# Tuning a minibinder against the stress response protein SCP2

The target is the stress response protein SCP2 from Eubacteriales, or possibly one domain of it. The binder is a 68-residue minibinder that meets it with two helices. A prediction model supplies all the structures and binding outcomes here, and none is measured.

Target sequence: MINLSKGQTIDLTKKEVGLKHLDVGLGWITRMDLDTIAYLLDSNDKHIETVYFGIKESKNKSVRLSGDDLVGGGAGDNEVIYIDLDKLDSRVQKIALYANIFKFFGLGKKTFSDVKDAYIRVVNRDTGKEICKYVLAENGAGCDAFHFADLVKNGSEWKFVAVGNGCNGSVDKLRKKYL

Starting binder: QEEREKIEEERESLEFQFNYYFAKYKKTLKYLKESDDGDDDEDEEKIKKLYELVIILYIILKKLKKLQ

This is the structural model for those sequences.
Amino acid sequence: MINLSKGQTIDLTKKEVGLKHLDVGLGWITRMDLDTIAYLLDSNDKHIETVYFGIKESKNKSVRLSGDDLVGGGAGDNEVIYIDLDKLDSRVQKIALYANIFKFFGLGKKTFSDVKDAYIRVVNRDTGKEICKYVLAENGAGCDAFHFADLVKNGSEWKFVAVGNGCNGSVDKLRKKYL
Amino acid sequence: QEEREKIEEERESLEFQFNYYFAKYKKTLKYLKESDDGDDDEDEEKIKKLYELVIILYIILKKLKKLQ
């Protein structure tokens, strides 16, 4: 298992031969309602599809959210994003992974500074092995959303980029960044 | 042509928001139903949240109607 810092990149497919199925686990400690978002993007960072609480599966079901059924008590993820790399639409070249704080009409004062022990990790579903983990060291002050990571296709390989950038916006507002 | 693109973008944004808030409504309603003998304060908070979600959904539906 490899621990990543902000800005670091790992080649998942070189680390795990024959990698097909990912479990992307996100964890945090907060009383706020956090939502996980996956933006499926083409080679020009243009939006193809969003998997979020409103639509929990991509059309071909290659990307799916676990929903609120999971209990991340202490040792477990709060949410999991299931990704079947071998089923991704060929146009999908990047998957941008975010979380944001639920707010009515995008209004309110809640920020990621009130979120503790936030992390994102990647597990090979077929083996159960944790490939990498990125624990946020950044304080999310002034930000109601966080861009955790990108999964980026490079030829036949998939890379994980620890992004770690605080930002602001609802799921819809953040989606417009990629239109 | 450009006006049609703006209207379609606005419709997509409203539908995206509707899906989001409607999912939150369904989840909150589910948790309220599962609270048979729950904390009265917790139930009241969920009812208040449901009220707010209905208002948001109503506003979104009115805006979508105007774009038809």

The site on the target includes aromatic loop residues (Y52, F53, F102, F104 and F105), the acids D33 and D35, and a helical stretch bearing V171, D172, R175 and K176. Mutations are always in the binder, and each mutant is compared with the parent sequence, meaning the best design up to that point.

## 1. F16->W + K27->D

Both positions lie in helix 1. F16 rests against target T50, Y52, V171, D172 and R175, while K27 touches target F53 and forms a salt bridge with target D68.

This mutant is less likely to bind, by the model, and has no reliable placement on the target. Tryptophan may be too large, and aspartate may be repelled by D68, but the two effects cannot be separated.

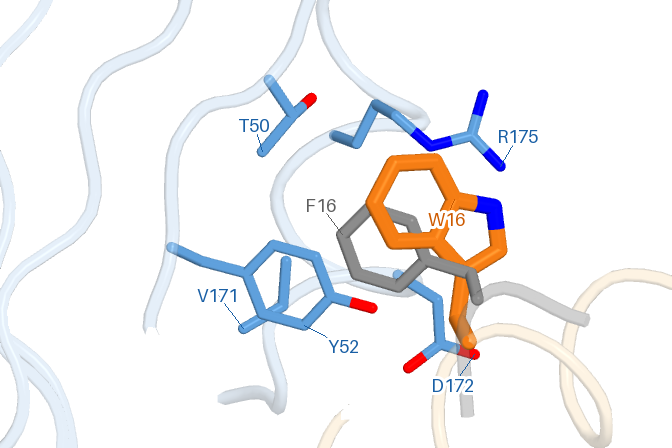
F16->W beside target T50, Y52, V171, D172 and R175, with the old side chain in gray, the new one in orange and target residues in blue. Each close-up shows one of several predicted models, with close polar atoms joined by dashes; the discussion ignores those that don't recur across predictions.

## 2. F16->I + I56->M

Besides its side-chain packing, F16 makes a backbone hydrogen bond to target Y52. I56, in helix 2, lies against target F104 and F105.

The pair is predicted to stabilize the complex and becomes the parent sequence. I16 keeps the hydrogen bond and all its packing partners except T50, while M56 has no consistent contact. Binder E9 gains a salt bridge to target R175, although the bridge from binder K49 to target D33 disappears. A smaller side chain at 16 may let the helix settle differently, but neither mutation is tested alone.

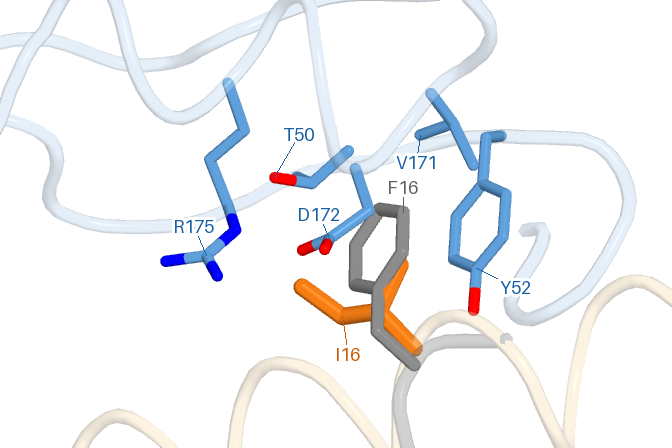
F16->I among target T50, Y52, V171, D172 and R175.

## 3. S13->Y + L53->I

S13, in helix 1, hydrogen-bonds to target D172. Binder L53, in helix 2, contacts target F105.

These mutations are expected to hurt badly. Y13 merely leans on D172, and binder E9 and Q17 lose their hold on the target nearby. I53 reaches both F104 and F105, so the likelier problem is a bulky ring replacing a short hydrogen-bond donor.

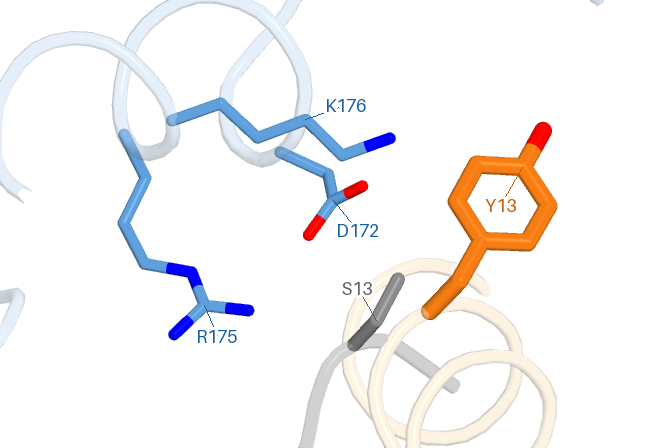
S13->Y next to target D172, R175 and K176.

## 4. S13->N + K24->R + K46->Y

S13 bonds to target D172. K24, in helix 1, pairs with target D33 and D35 and lies along target F53 and F102. K46, in helix 2, touches target F104.

By the model, this mutant is much less likely to bind, and it finds no convincing position. Asparagine keeps polarity and arginine keeps charge, but both change shape. Any of the three mutations could be responsible.

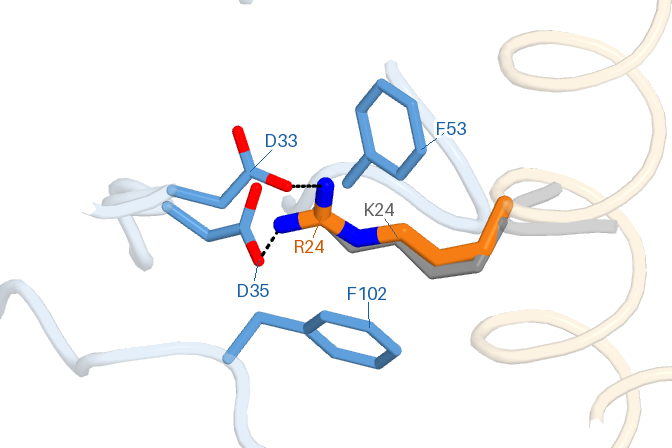
K24->R with target D33, D35, F53 and F102.

## 5. S13->E + Y20->M

Here S13, the partner of target D172, changes together with Y20. This helix 1 tyrosine hydrogen-bonds to target D35 and packs against target Y52, F53, F102 and V171.

The combination is predicted to be very harmful. E13 gains a salt bridge to target K176 but brings its negative charge close to D172, and binder E9 loses target R175. M20 retains only Y52 and F102. Charge repulsion is a plausible cause, though lost packing could contribute.

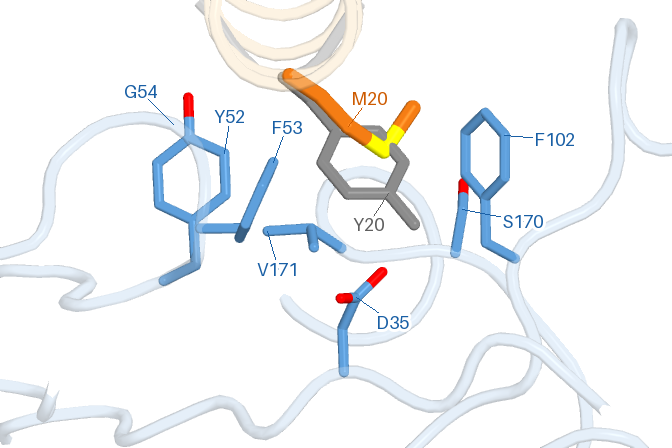
Y20->M with surrounding target residues including D35, Y52, F53, F102 and V171.

## 6. E9->Q + I16->V

In helix 1, E9 pairs with target R175 and touches target L179. I16 sits against target Y52, V171, D172 and R175.

The mutations are predicted to be harmless but bring no gain, so the parent sequence stays. V16 keeps the same contacts, while Q9 has no lasting ones. This suggests that a small branched side chain suffices at 16 and that the E9 salt bridge is dispensable.

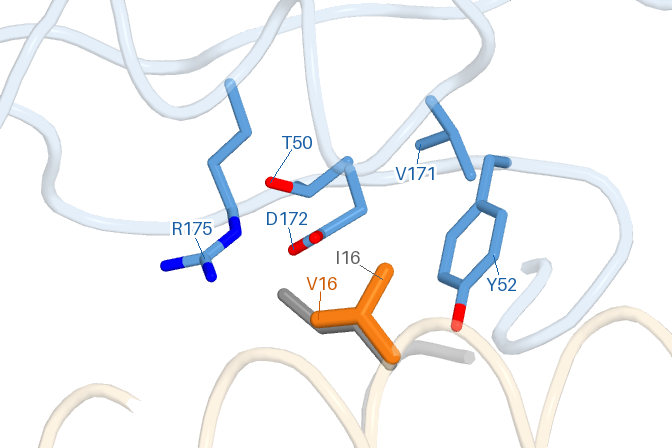
I16->V beside target T50, Y52, V171, D172 and R175.

## 7. E12->D + A23->V

Both residues belong to helix 1. E12 only grazes target H47 and R175, and A23 sits against target F53.

The pair is predicted to destabilize the complex. D12 still grazes R175 and V23 still meets F53, but binder Y20 loses its hydrogen bond, and binder Y21 and K27 lose packing. Valine may push the helix away. Both new residues also favor helices less than those they replace.

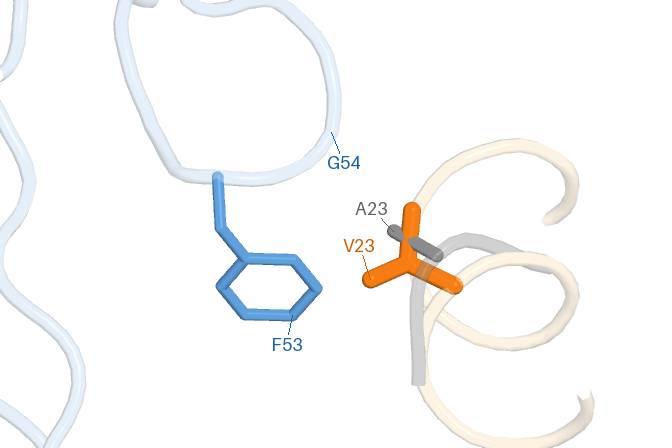
A23->V next to target F53 and G54.

## 8. Y20->A

Y20 bonds to target D35 and fills the space among target Y52, F53, F102 and V171.

Trimming it to alanine is predicted to be helpful, and this mutant becomes the parent sequence. A20 touches only target F53. In helix 2, L53 and M56 pick up target F104 and F105, respectively, as K46 and K49 let go of them. The tyrosine may have crowded the interface despite its many contacts. Its removal helps here, which also points to S13->E as the likelier problem in mutant 5.

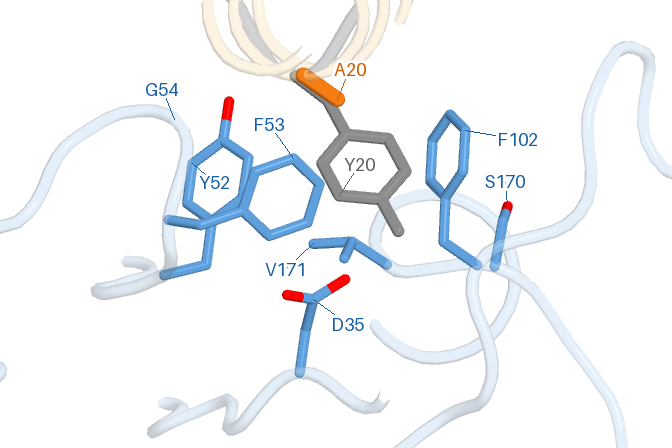
Y20->A with nearby target residues including D35, Y52, F53, F102 and V171.

## 9. E9->I + A20->G

E9 contacts target R175 and L179, and the methyl group of A20 touches target F53.

Predicted binding is essentially unchanged, and the parent sequence is kept. I9 only brushes R175 and L179, and G20 lightly meets target Y52, F53 and G54. Position 20 seems to need little side chain, and the E9 salt bridge again looks optional.

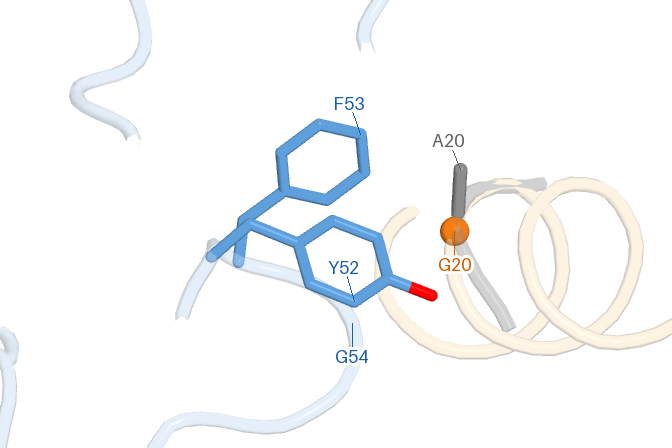
A20->G beside target Y52, F53 and G54.

## 10. D41->A

D41 lies in an acidic stretch early in helix 2 and makes no regular contact with the target.

This single mutation is predicted to destabilize the complex severely. A41 does not touch the target either, so contacts offer no explanation. Aspartate near the start of a helix often stabilizes its first turn, so an effect on the binder's own fold is one possibility.

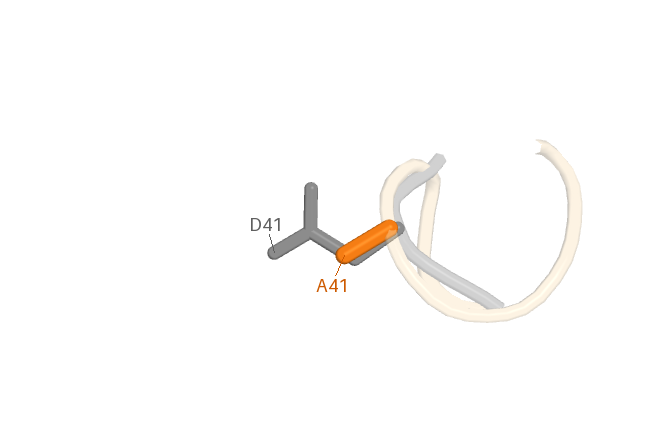
D41->A, with the old binder overlaid on the new pose and no target residue near enough to draw.

## 11. Q1->S + K49->M + L53->F

Q1, at the binder's N-terminus, is clear of the target. In helix 2, K49 skims target F104 and L53 packs against it.

The mutant is more likely to bind, by the model, and takes over as the parent sequence. S1 and M49 make no stable contacts, but binder F53 meets both target F102 and F104. Binder Y21 also reaches F104, and binder K27 pairs with target D33. Better aromatic packing is a reasonable explanation, although L53->F is never tested alone.

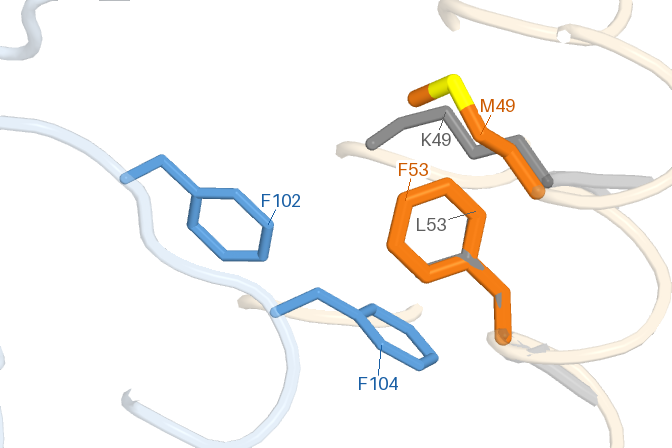
L53->F and K49->M near target F102 and F104.

## 12. E8->A + E52->G

E8, in helix 1, does not engage the target. Binder E52, in helix 2, lies against target F104.

The predicted effect is neutral, so neither mutation is kept. G52 barely reaches target F104 and F105. Binder Y21 loses both F104 and its hydrogen bond to the F105 backbone, and binder K27 loses target D33. Binder M49 now touches F104, which may compensate.

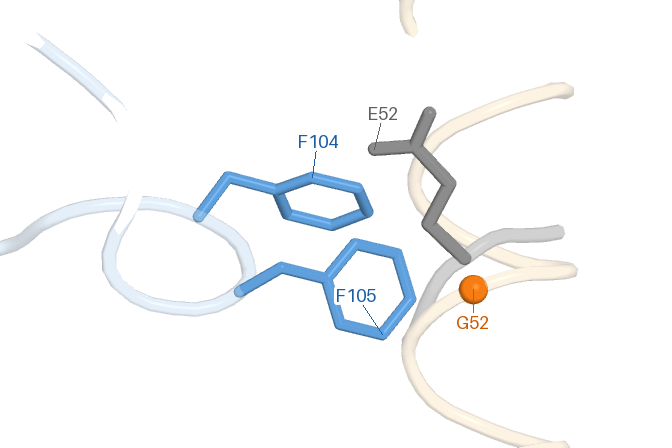
E52->G beside target F104 and F105.

## 13. E12->Y + S13->E

E12 lightly touches target H47 and R175, and its neighbor S13 hydrogen-bonds to target D172.

Together these mutations are expected to hurt greatly. Y12 packs against H47 and R175, and E13 trades the hydrogen bond for a salt bridge to target K176. Every mutant replacing S13 has fared much worse, which suggests that its small hydroxyl suits D172, though other mutations are always present.

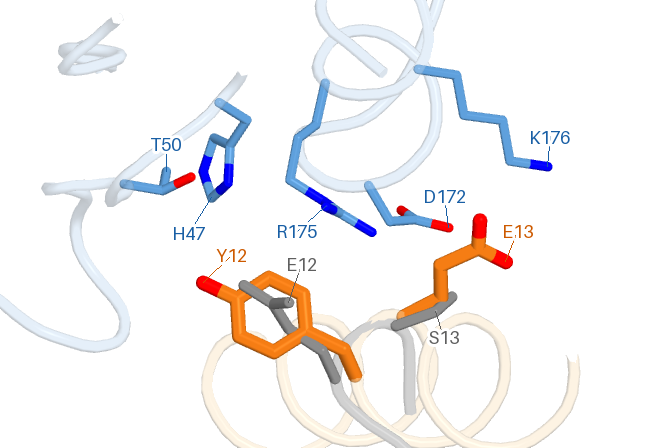
S13->E and E12->Y with target H47, T50, D172, R175 and K176.

## 14. R4->E + E8->A

R4 and E8 sit early in helix 1, and neither holds a contact with the target.

The pair is predicted to be harmless, with no advantage over the parent sequence, which remains. The new residues also stay off the target, probably explaining why even a charge reversal is tolerated.

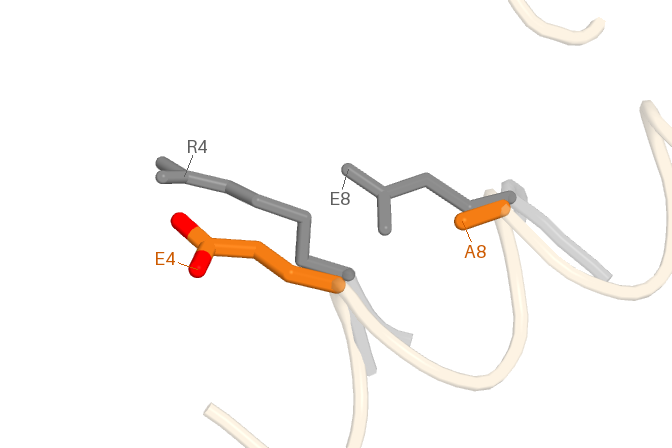
R4->E and E8->A, with no target residue close enough to show.

## 15. K46->L + Y51->I

In the current parent sequence, neither K46 nor Y51, both in helix 2, has a persistent target contact.

By the model, this mutant is about as likely to bind as the parent sequence, and it is not carried forward. L46 and I51 make no lasting contact either. Binder E52 gains target F105 while binder Y21 loses target F104 and F105, suggesting that this patch accepts more than one arrangement.

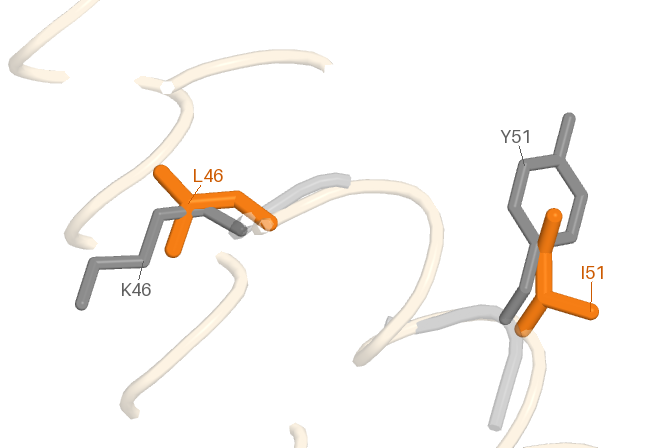
K46->L and Y51->I, with no target residue within drawing range.

## The final design

The best design is mutant 11, which carries Q1->S + F16->I + Y20->A + K49->M + L53->F + I56->M. By the model, it is far more likely to bind than the starting binder, and its interface is predicted with confidence.

Final binder: SEEREKIEEERESLEIQFNAYFAKYKKTLKYLKESDDGDDDEDEEKIKMLYEFVIMLYIILKKLKKLQ

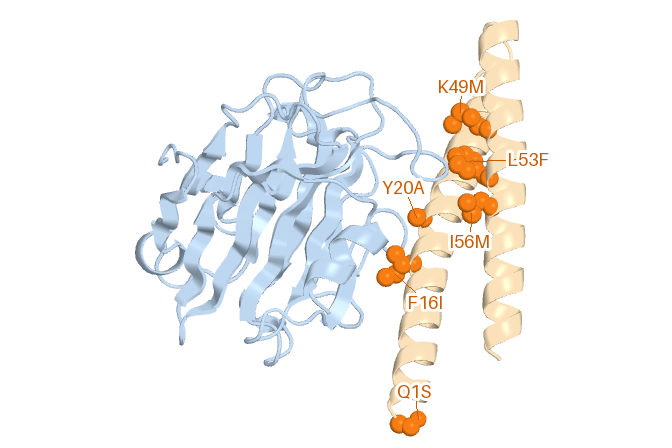
The final complex, with the target in pale blue, the binder in pale orange and side chains that differ from the start as orange spheres.

## What this target wants from a binder

Along helix 1, the predictions favor compact side chains: serine at 13 to hydrogen-bond with target D172, isoleucine or valine at 16 against target Y52, and alanine at 20 and 23 against target F53, with glycine tolerated at 20. The favored design also pairs binder K24 with target D33 and D35, and binder K27 with D33. It covers target F102, F104 and F105 with large aromatic or hydrophobic residues, namely binder Y21, F53 and M56. Binder positions 4, 8 and 9 appear forgiving.

The predictions argue against tyrosine at 20 and against losing D41, each shown by a single mutation. From combined mutations, they also disfavor larger or acidic residues at 13 and, more tentatively, tryptophan at 16, valine at 23 and aspartate at 27. Overall, they favor a close fit of small side chains on helix 1, with large rings placed against the target's F102 to F105 loop.